# Mutating a minibinder against the UPF0311 protein IBL28_02855

The starting design is a 63-residue minibinder that lays its first helix across strands and loops of its target, the UPF0311 protein IBL28_02855 from Bacteroidota.

Target: MKTRRITSLIAIAIVLLTANTANAQKLESEFLFKLNLTLDPSIDIGKVPIGERIIHPITGGTFEGPKLKGKVRASGADWMVRLDSTTTKLDVRLLLETEDGQLIYNTYSGILYNNPNGTTYWRTTPVFETSSKKYEWLNYLITVGVGNFSNGVSYDVFAIK

Starting design: SFEELRAHDVEYMYKAADAIRRGLSPSDLPPDERRAMIDYFRALLEEHPGRKNAQAFLAFLER

The predicted pose of the binder on its target:
Amino acid sequence: MKTRRITSLIAIAIVLLTANTANAQKLESEFLFKLNLTLDPSIDIGKVPIGERIIHPITGGTFEGPKLKGKVRASGADWMVRLDSTTTKLDVRLLLETEDGQLIYNTYSGILYNNPNGTTYWRTTPVFETSSKKYEWLNYLITVGVGNFSNGVSYDVFAIK
Amino acid sequence: SFEELRAHDVEYMYKAADAIRRGLSPSDLPPDERRAMIDYFRALLEEHPGRKNAQAFLAFLER
């Protein structure tokens, strides 16, 4: 019965391929905080060799999550560059102040990709630096932000576990 | 043209979202810019009527 043996070998090969895929480590995440920003009007540098440089000064905002919350200081900006009609690269530097007065330096790069059909891909890679003993665990996180407009220019930030 | 307006799409979304968050009136926006934003969001919604953010932005701008 050659057909049954060939079918069994194909089934074994499929199981081995799916077992290899099924053994891949799963990416897990935990919600860290929601960030929202207030902005001044853009400062348009114009066309430069890598695209169009646009600076969005940040005048404030808030961040709020289960482990920390507070406000955004008016000392940051997004040093944005529009690469083409669909793609904008983000380059942001923020100063966060917790409710109990601790300072956290937050930087992120990101992509905002607007498909011509109206869908949007908006993702960031936040990094944190602080000398606060209470919040020093932030120094050792890898995080991802998901941009949205739920409260102005906003991001849901997730720690990779 | 819509292509010219689309070159500012991120800026228009950011300005509308920030103005709504701050509780501004649409009349607090510069008139020429408000008009360009309305033209952009109307054109976007004609092609993609299910865009909820664009619906909210246009509703704010047309108050």
């Amino acid at each position: 019965m050659k057909t049954r043996r060939i079918t069994s070998l194909i089934a074994i090969a499929i199981v081995l391929l799916t077992a290899n895929t099924a053994n891949a480590q799963k990416l897990e995440s935990e919600f860290l905080f929601k960030l929202n920003l207030t902005l001044d009007p853009s400062i348009d540098i114009g066309k430069v060799p890598i695209g169009e440089r646009i600076i969005h000064p940040i005048t404030g905002g808030t961040f709020e999550g289960p482990k920390l919350k507070g406000k955004v200081r008016a000392s940051g900006a997004d040093w944005m560059v529009r690469l083409d009609s669909t793609t904008t690269k983000l380059d942001v530097r923020l100063l966060l102040e917790t409710e109990d007065g601790q300072l956290i330096y937050n930087t992120y790069s990101g992509i905002l990709y607007n498909n011509p059909n109206g869908t949007t891909y908006w993702r960031t890679t936040p990094v944190f630096e602080t000398s606060s003993k209470k919040y020093e665990w932030l120094n050792y996180l890898i995080t991802v932000g998901v941009g949205n407009f739920s409260n102005g220019v906003s991001y849901d930030v997730f720690a990779i576990k | 043209s819509f292509e010219e307006l689309r070159a500012h799409d991120v800026e228009y979304m950011y300005k509308a979202a920030d103005a709504i968050r701050r509780g501004l009136s649409p009349s607090d926006l510069p008139p020429d810019e408000r008009r360009a934003m309305i033209d952009y969001f109307r054109a976007l919604l004609e092609e993609h009527p299910g865009r909820k953010n664009a619906q909210a932005f246009l509703a704010f701008l047309e108050r």

On that helix, Val10, Met13, Tyr14 and Ala17 meet a largely hydrophobic target surface that includes Met80, Trp122 and Phe149, with the binder's Asp9 and Arg21 on either side. A binder loop and the third helix add further contacts.

All structures here are computer models, and all effects on binding are predicted from them, not measured. Each variant is made from and compared with the best design so far, called the template. Mutations are always in the binder.

## Asp9 to leucine

Does leucine in place of Asp9 leave predicted binding intact? No, it impairs it. Asp9 forms a salt bridge with target Arg82 and a hydrogen bond with target Asn114. Leucine can make neither and may offer too little in exchange, though its position is uncertain.

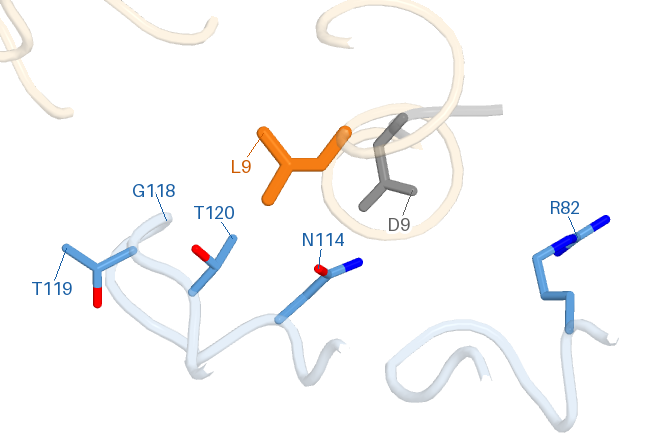
Leucine (orange) in place of Asp9 (gray), with target residues including Arg82 and Asn114 in blue. These views use one predicted model apiece and draw its polar contacts as dashes; the text goes by what most predictions agree on, which may be fewer bonds.

## Asp9 to tryptophan

Does modelled binding rise with tryptophan in place of Asp9? No, it stays about flat. Aspartate's bonds go, as does the hydrogen bond from binder Glu11 to target Ser42. However, tryptophan hydrogen-bonds to the target's Ser85 backbone and lies against its Thr86, Leu112, Tyr113, Asn114 and Thr120. Gains and losses seem to cancel, and the template keeps Asp9.

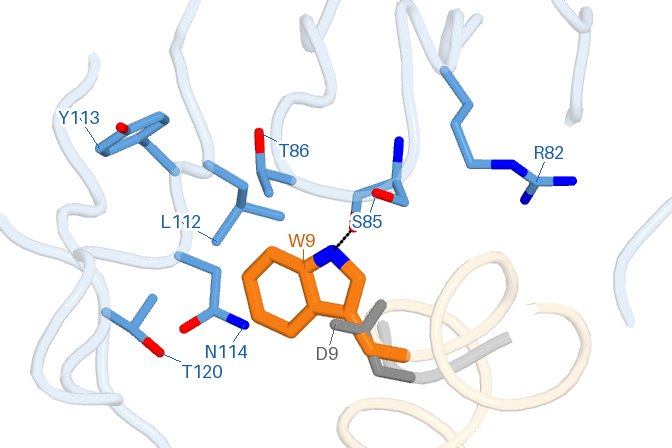
Tryptophan in place of Asp9, with target Arg82, Ser85, Leu112 and Asn114.

## Arg6 to isoleucine, Val10 to asparagine

Is the variant with isoleucine in place of Arg6 and asparagine in place of Val10 predicted to bind better? No, far worse. Arg6 only grazes the target, whereas Val10 nestles against its Met80 and Leu112. No reliable pose emerges. A polar amide on that greasy patch is a plausible cause, but neither mutation is tested alone.

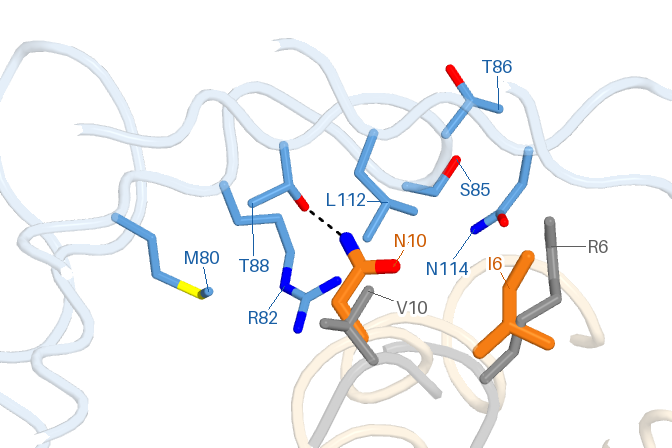
Isoleucine in place of Arg6 and asparagine in place of Val10, with target Met80, Arg82 and Leu112.

## Ala7 to proline

What is the expected effect on binding of proline in place of Ala7? Decline. The Ala7 backbone hydrogen-bonds to target Arg82. The variant's fit is unresolved, but proline lacks the amide hydrogen a helix relies on and may distort this stretch.

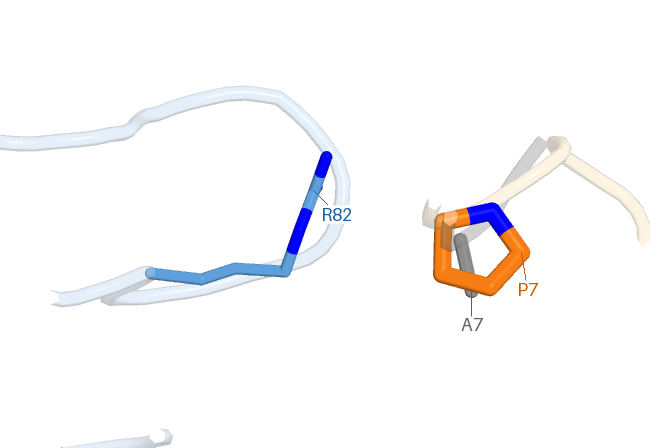
Proline in place of Ala7, laid onto the template's pose, with target Arg82.

## Met13 to isoleucine, Asp18 to glutamate

Do isoleucine in place of Met13 and glutamate in place of Asp18 preserve computed binding? No, they impair it severely. Met13 rests on target Phe149, while Asp18 skims the target strand around Leu39. A branched residue may fit the ring poorly, or a longer acid may crowd the strand. With no dependable pose, both remain guesses.

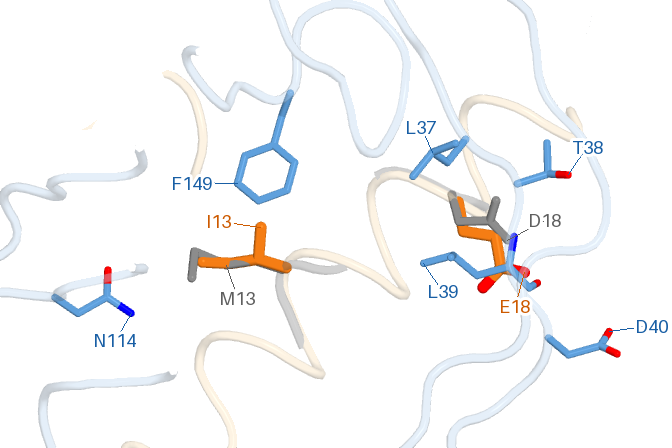
Isoleucine in place of Met13 and glutamate in place of Asp18, overlaid on the template's pose, with target Leu39 and Phe149.

## Met13 to valine, Asp18 to tyrosine

Does predicted binding rise with valine in place of Met13 and tyrosine in place of Asp18? No, it falls steeply, and the binder cannot be placed reliably. Again a shorter, branched residue replaces the flexible methionine beside target Phe149, which suggests that reach matters, although the bulky tyrosine could equally be responsible.

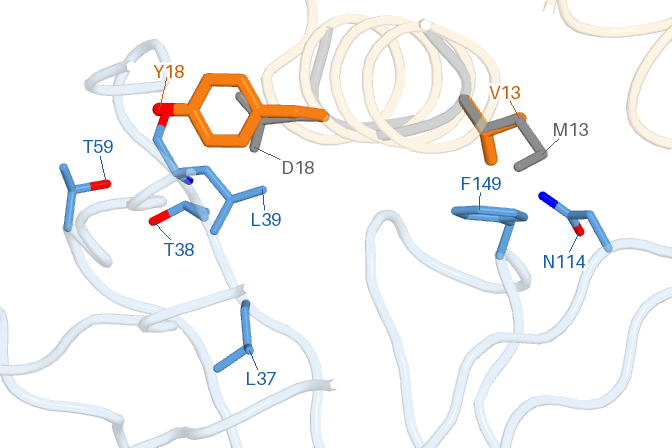
Valine in place of Met13 and tyrosine in place of Asp18, overlaid on the template's pose, with target Leu39 and Phe149.

## Ala17 to tyrosine

Is tyrosine in place of Ala17 predicted to make a better binder? No, a much worse one. Alanine's methyl group sits against target Phe149 and Gly152. The new contacts are unknown, but so close an approach probably leaves no room for an aromatic ring.

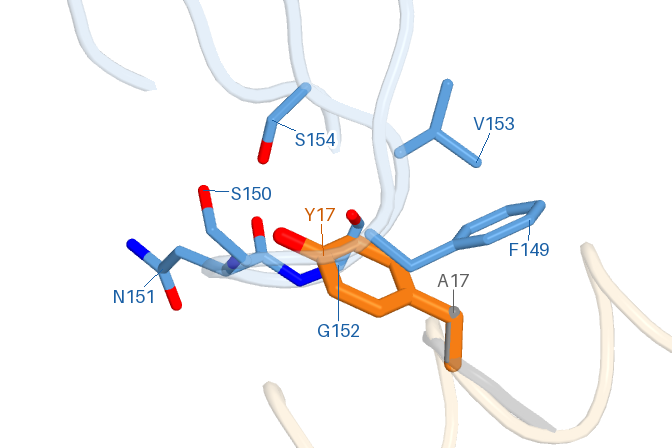
Tyrosine in place of Ala17, laid onto the template's pose, with target Phe149 and Gly152.

## Ala7 to arginine, Arg21 to leucine

What word describes modelled binding with arginine in place of Ala7 and leucine in place of Arg21? Decline, and a large one, with no settled pose. Arg21 lies along target Thr38, Asn151 and Gly152, a polar spot that may suit leucine poorly. An arginine at position 7 might also repel target Arg82.

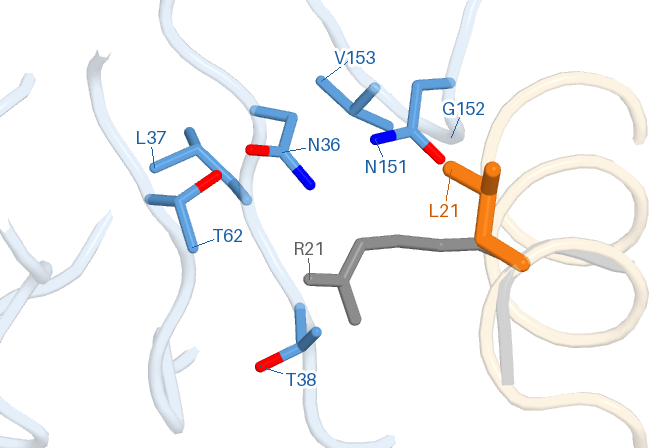
Leucine in place of Arg21, laid onto the template's pose, with target Thr38, Asn151 and Gly152.

## Asn53 to tyrosine, Phe57 to valine

Do tyrosine in place of Asn53 and valine in place of Phe57 leave predicted binding intact? No, they weaken it greatly. Asn53 in the loop and Phe57 on the third helix both touch target Phe149. The variant's geometry is uncertain. Shrinking Phe57 could remove aromatic packing, but this pair cannot separate the two effects.

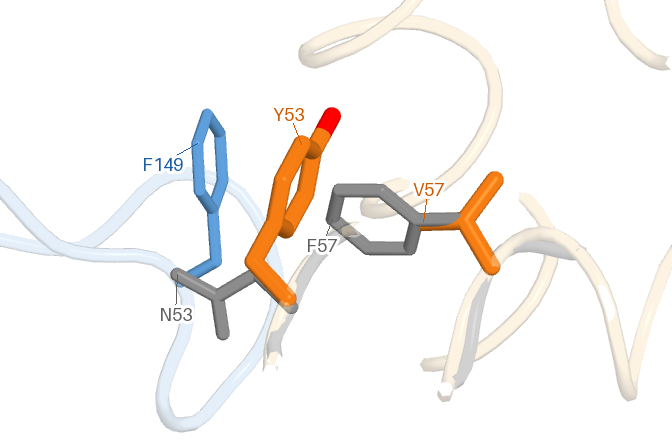
Tyrosine in place of Asn53 and valine in place of Phe57, overlaid on the template's pose, with target Phe149.

## Tyr14 to glutamine, Ala17 to arginine

Does computed binding rise with glutamine in place of Tyr14 and arginine in place of Ala17? No, it drops sharply. Tyr14 sits among target Leu39, His56, Met80, Trp122, Phe149 and Val153. No trustworthy pose results, but glutamine probably underfills that pocket, and arginine may overfill alanine's space.

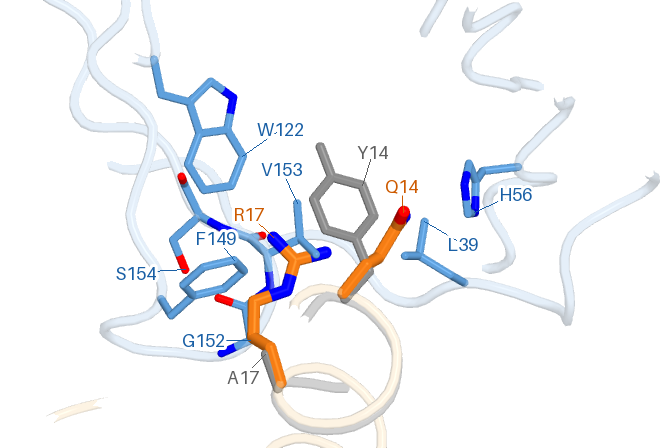
Glutamine in place of Tyr14 and arginine in place of Ala17, overlaid on the template's pose, with target Trp122, Phe149 and Gly152.

## Ala7 to glutamate, Arg21 to glycine

Is the variant with glutamate in place of Ala7 and glycine in place of Arg21 predicted to bind better? No, worse, and its placement is unclear. Glycine removes the side chain that meets target Thr38 and Asn151 and may loosen the helix. Glutamate's own effect near target Arg82 cannot be isolated.

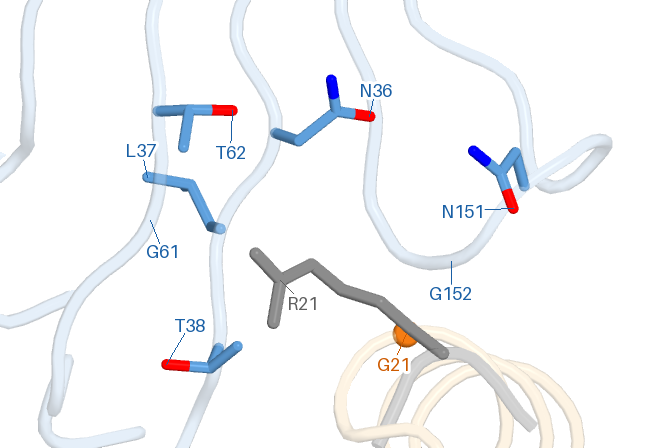
Glycine in place of Arg21, with target Thr38, Asn151 and Gly152.

## Asp18 to asparagine

What is the expected effect on binding of asparagine in place of Asp18? Improvement. Where aspartate hardly engages, asparagine leans on target Leu39 and hydrogen-bonds to its backbone, plausibly because an amide can donate a hydrogen that a carboxylate lacks. Binder Arg21 also gains hydrogen bonds to the target's Thr38, Asn151 and Leu37 backbone, although binder Glu11 loses its bond to target Ser42. This variant becomes the template.

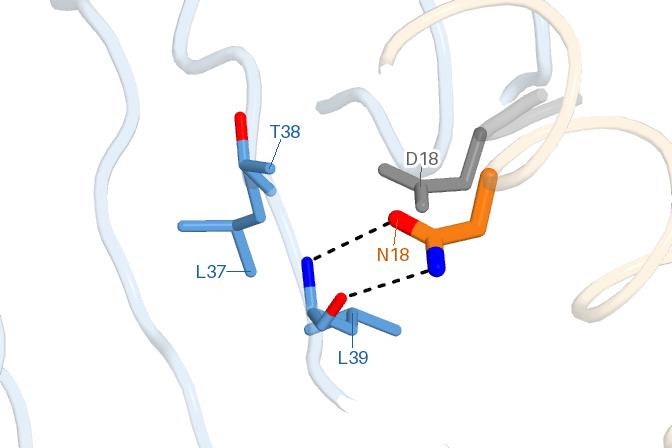
Asparagine in place of Asp18, with target Leu37, Thr38 and Leu39.

## Arg22 to histidine

Does histidine in place of Arg22 preserve modelled binding? No, it impairs it badly. In the new template, Arg22 reaches from the first helix to target Thr38. Histidine may fall short, but its pose is undetermined, and that contact alone hardly explains so large a loss.

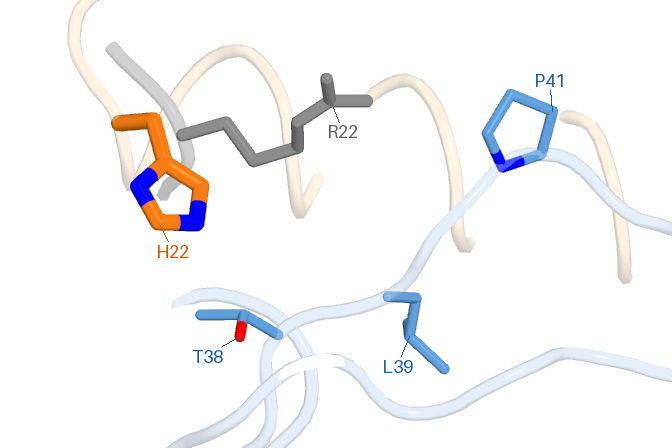
Histidine in place of Arg22, with target Thr38, Leu39 and Pro41.

## Arg6 to serine, Tyr14 to tryptophan

Does predicted binding rise with serine in place of Arg6 and tryptophan in place of Tyr14? No, it falls a long way. Arg6 only brushes the target, so suspicion rests on tryptophan, which may be too large for the pocket by target Met80 and Trp122. Without a firm pose or a single mutation, that remains an inference.

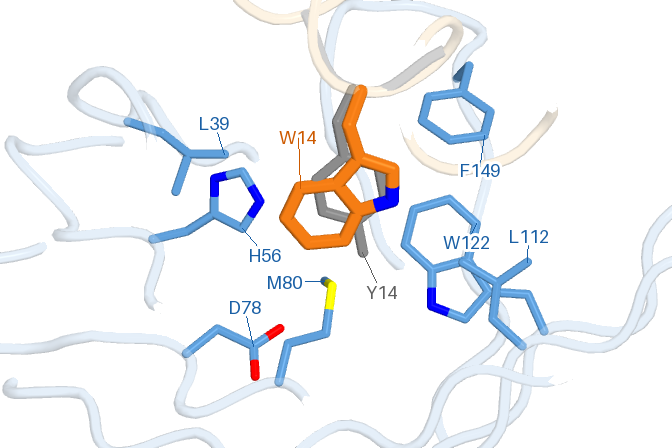
Tryptophan in place of Tyr14, with target His56, Met80, Trp122 and Phe149.

## Glu11 to aspartate, Ala56 to arginine

Is the variant with aspartate in place of Glu11 and arginine in place of Ala56 predicted to bind better? Yes, far better. Ala56, on the third helix, has no lasting target contact, whereas the long arginine hydrogen-bonds to the backbone of target Phe149. Either acid at position 11 makes only glancing contact. The new bond is an appealing explanation, but the shorter acid may contribute, and both mutations enter the template.

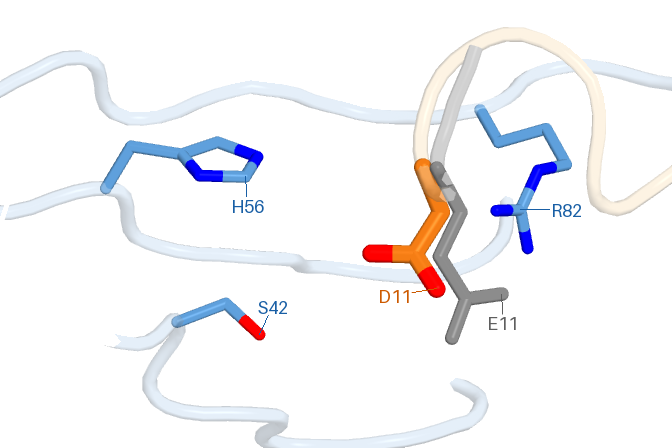
Aspartate in place of Glu11, with target Ser42, His56 and Arg82.

## Arg6 to glutamine, Asn53 to tyrosine

What word describes computed binding with glutamine in place of Arg6 and tyrosine in place of Asn53? Improvement. Glutamine gives up a hydrogen bond that Arg6 makes in this template to the target's Asn114 backbone, while tyrosine covers target Asn148 as well as Phe149. Binder Arg51 shifts its hydrogen bond from target Gly118 to Asn114, binder His48 bonds to the target's Pro116 backbone, and binder Tyr14 regains contact with target Leu39.

Both mutations are kept, and neither earns sole credit. Since Tyr53 is tolerated here, valine in place of Phe57 looks the likelier cause of the earlier loss, though the templates differ.

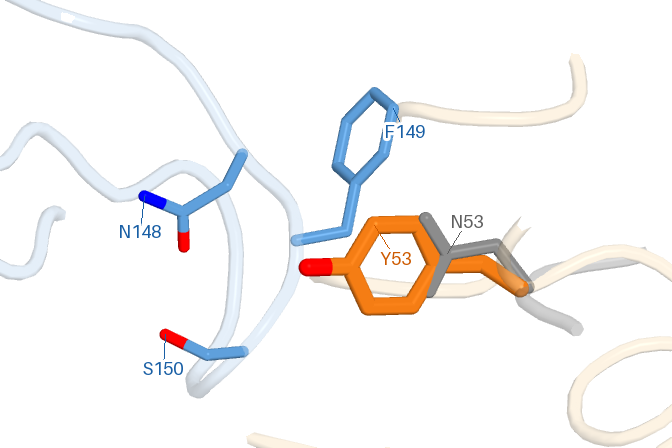
Tyrosine in place of Asn53, with target Asn148, Phe149 and Ser150.

## The resulting design

The best design carries Gln6, Asp11, Asn18, Tyr53 and Arg56. It is predicted to bind far better than the start, through a confidently modelled interface.

Final design: SFEELQAHDVDYMYKAANAIRRGLSPSDLPPDERRAMIDYFRALLEEHPGRKYAQRFLAFLER

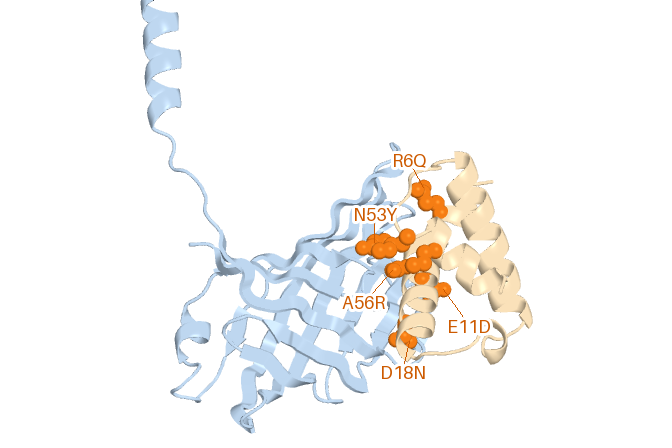
The final complex, with the target pale blue, the binder pale orange and the side chains that differ from the start as orange spheres.

## What this target wants from a binder

The predictions favor a first helix with a closely fitted hydrophobic face: Val10 against target Met80 and Leu112, flexible Met13 on target Phe149, Tyr14 in the central pocket and small Ala17 beside target Gly152. They also favor surrounding target Phe149, with the binder's aromatic Tyr53 and Phe57 against it and Arg56 bonded to its backbone.

At the edges, they favor hydrogen bonds, often to the target's backbone. The clearest case is a neutral amide at binder position 18, alongside long arginines at 21 and 22. Binder His48 and Arg51 supply bonds from the loop, and position 9 accepts either aspartate or tryptophan.

The predictions argue against proline at binder position 7, leucine at 9, bulk at 17 and histidine at 22. More tentatively, since the evidence comes from paired mutations, they discourage a polar residue at 10, isoleucine or valine at 13, and replacing Tyr14, Arg21 or Phe57.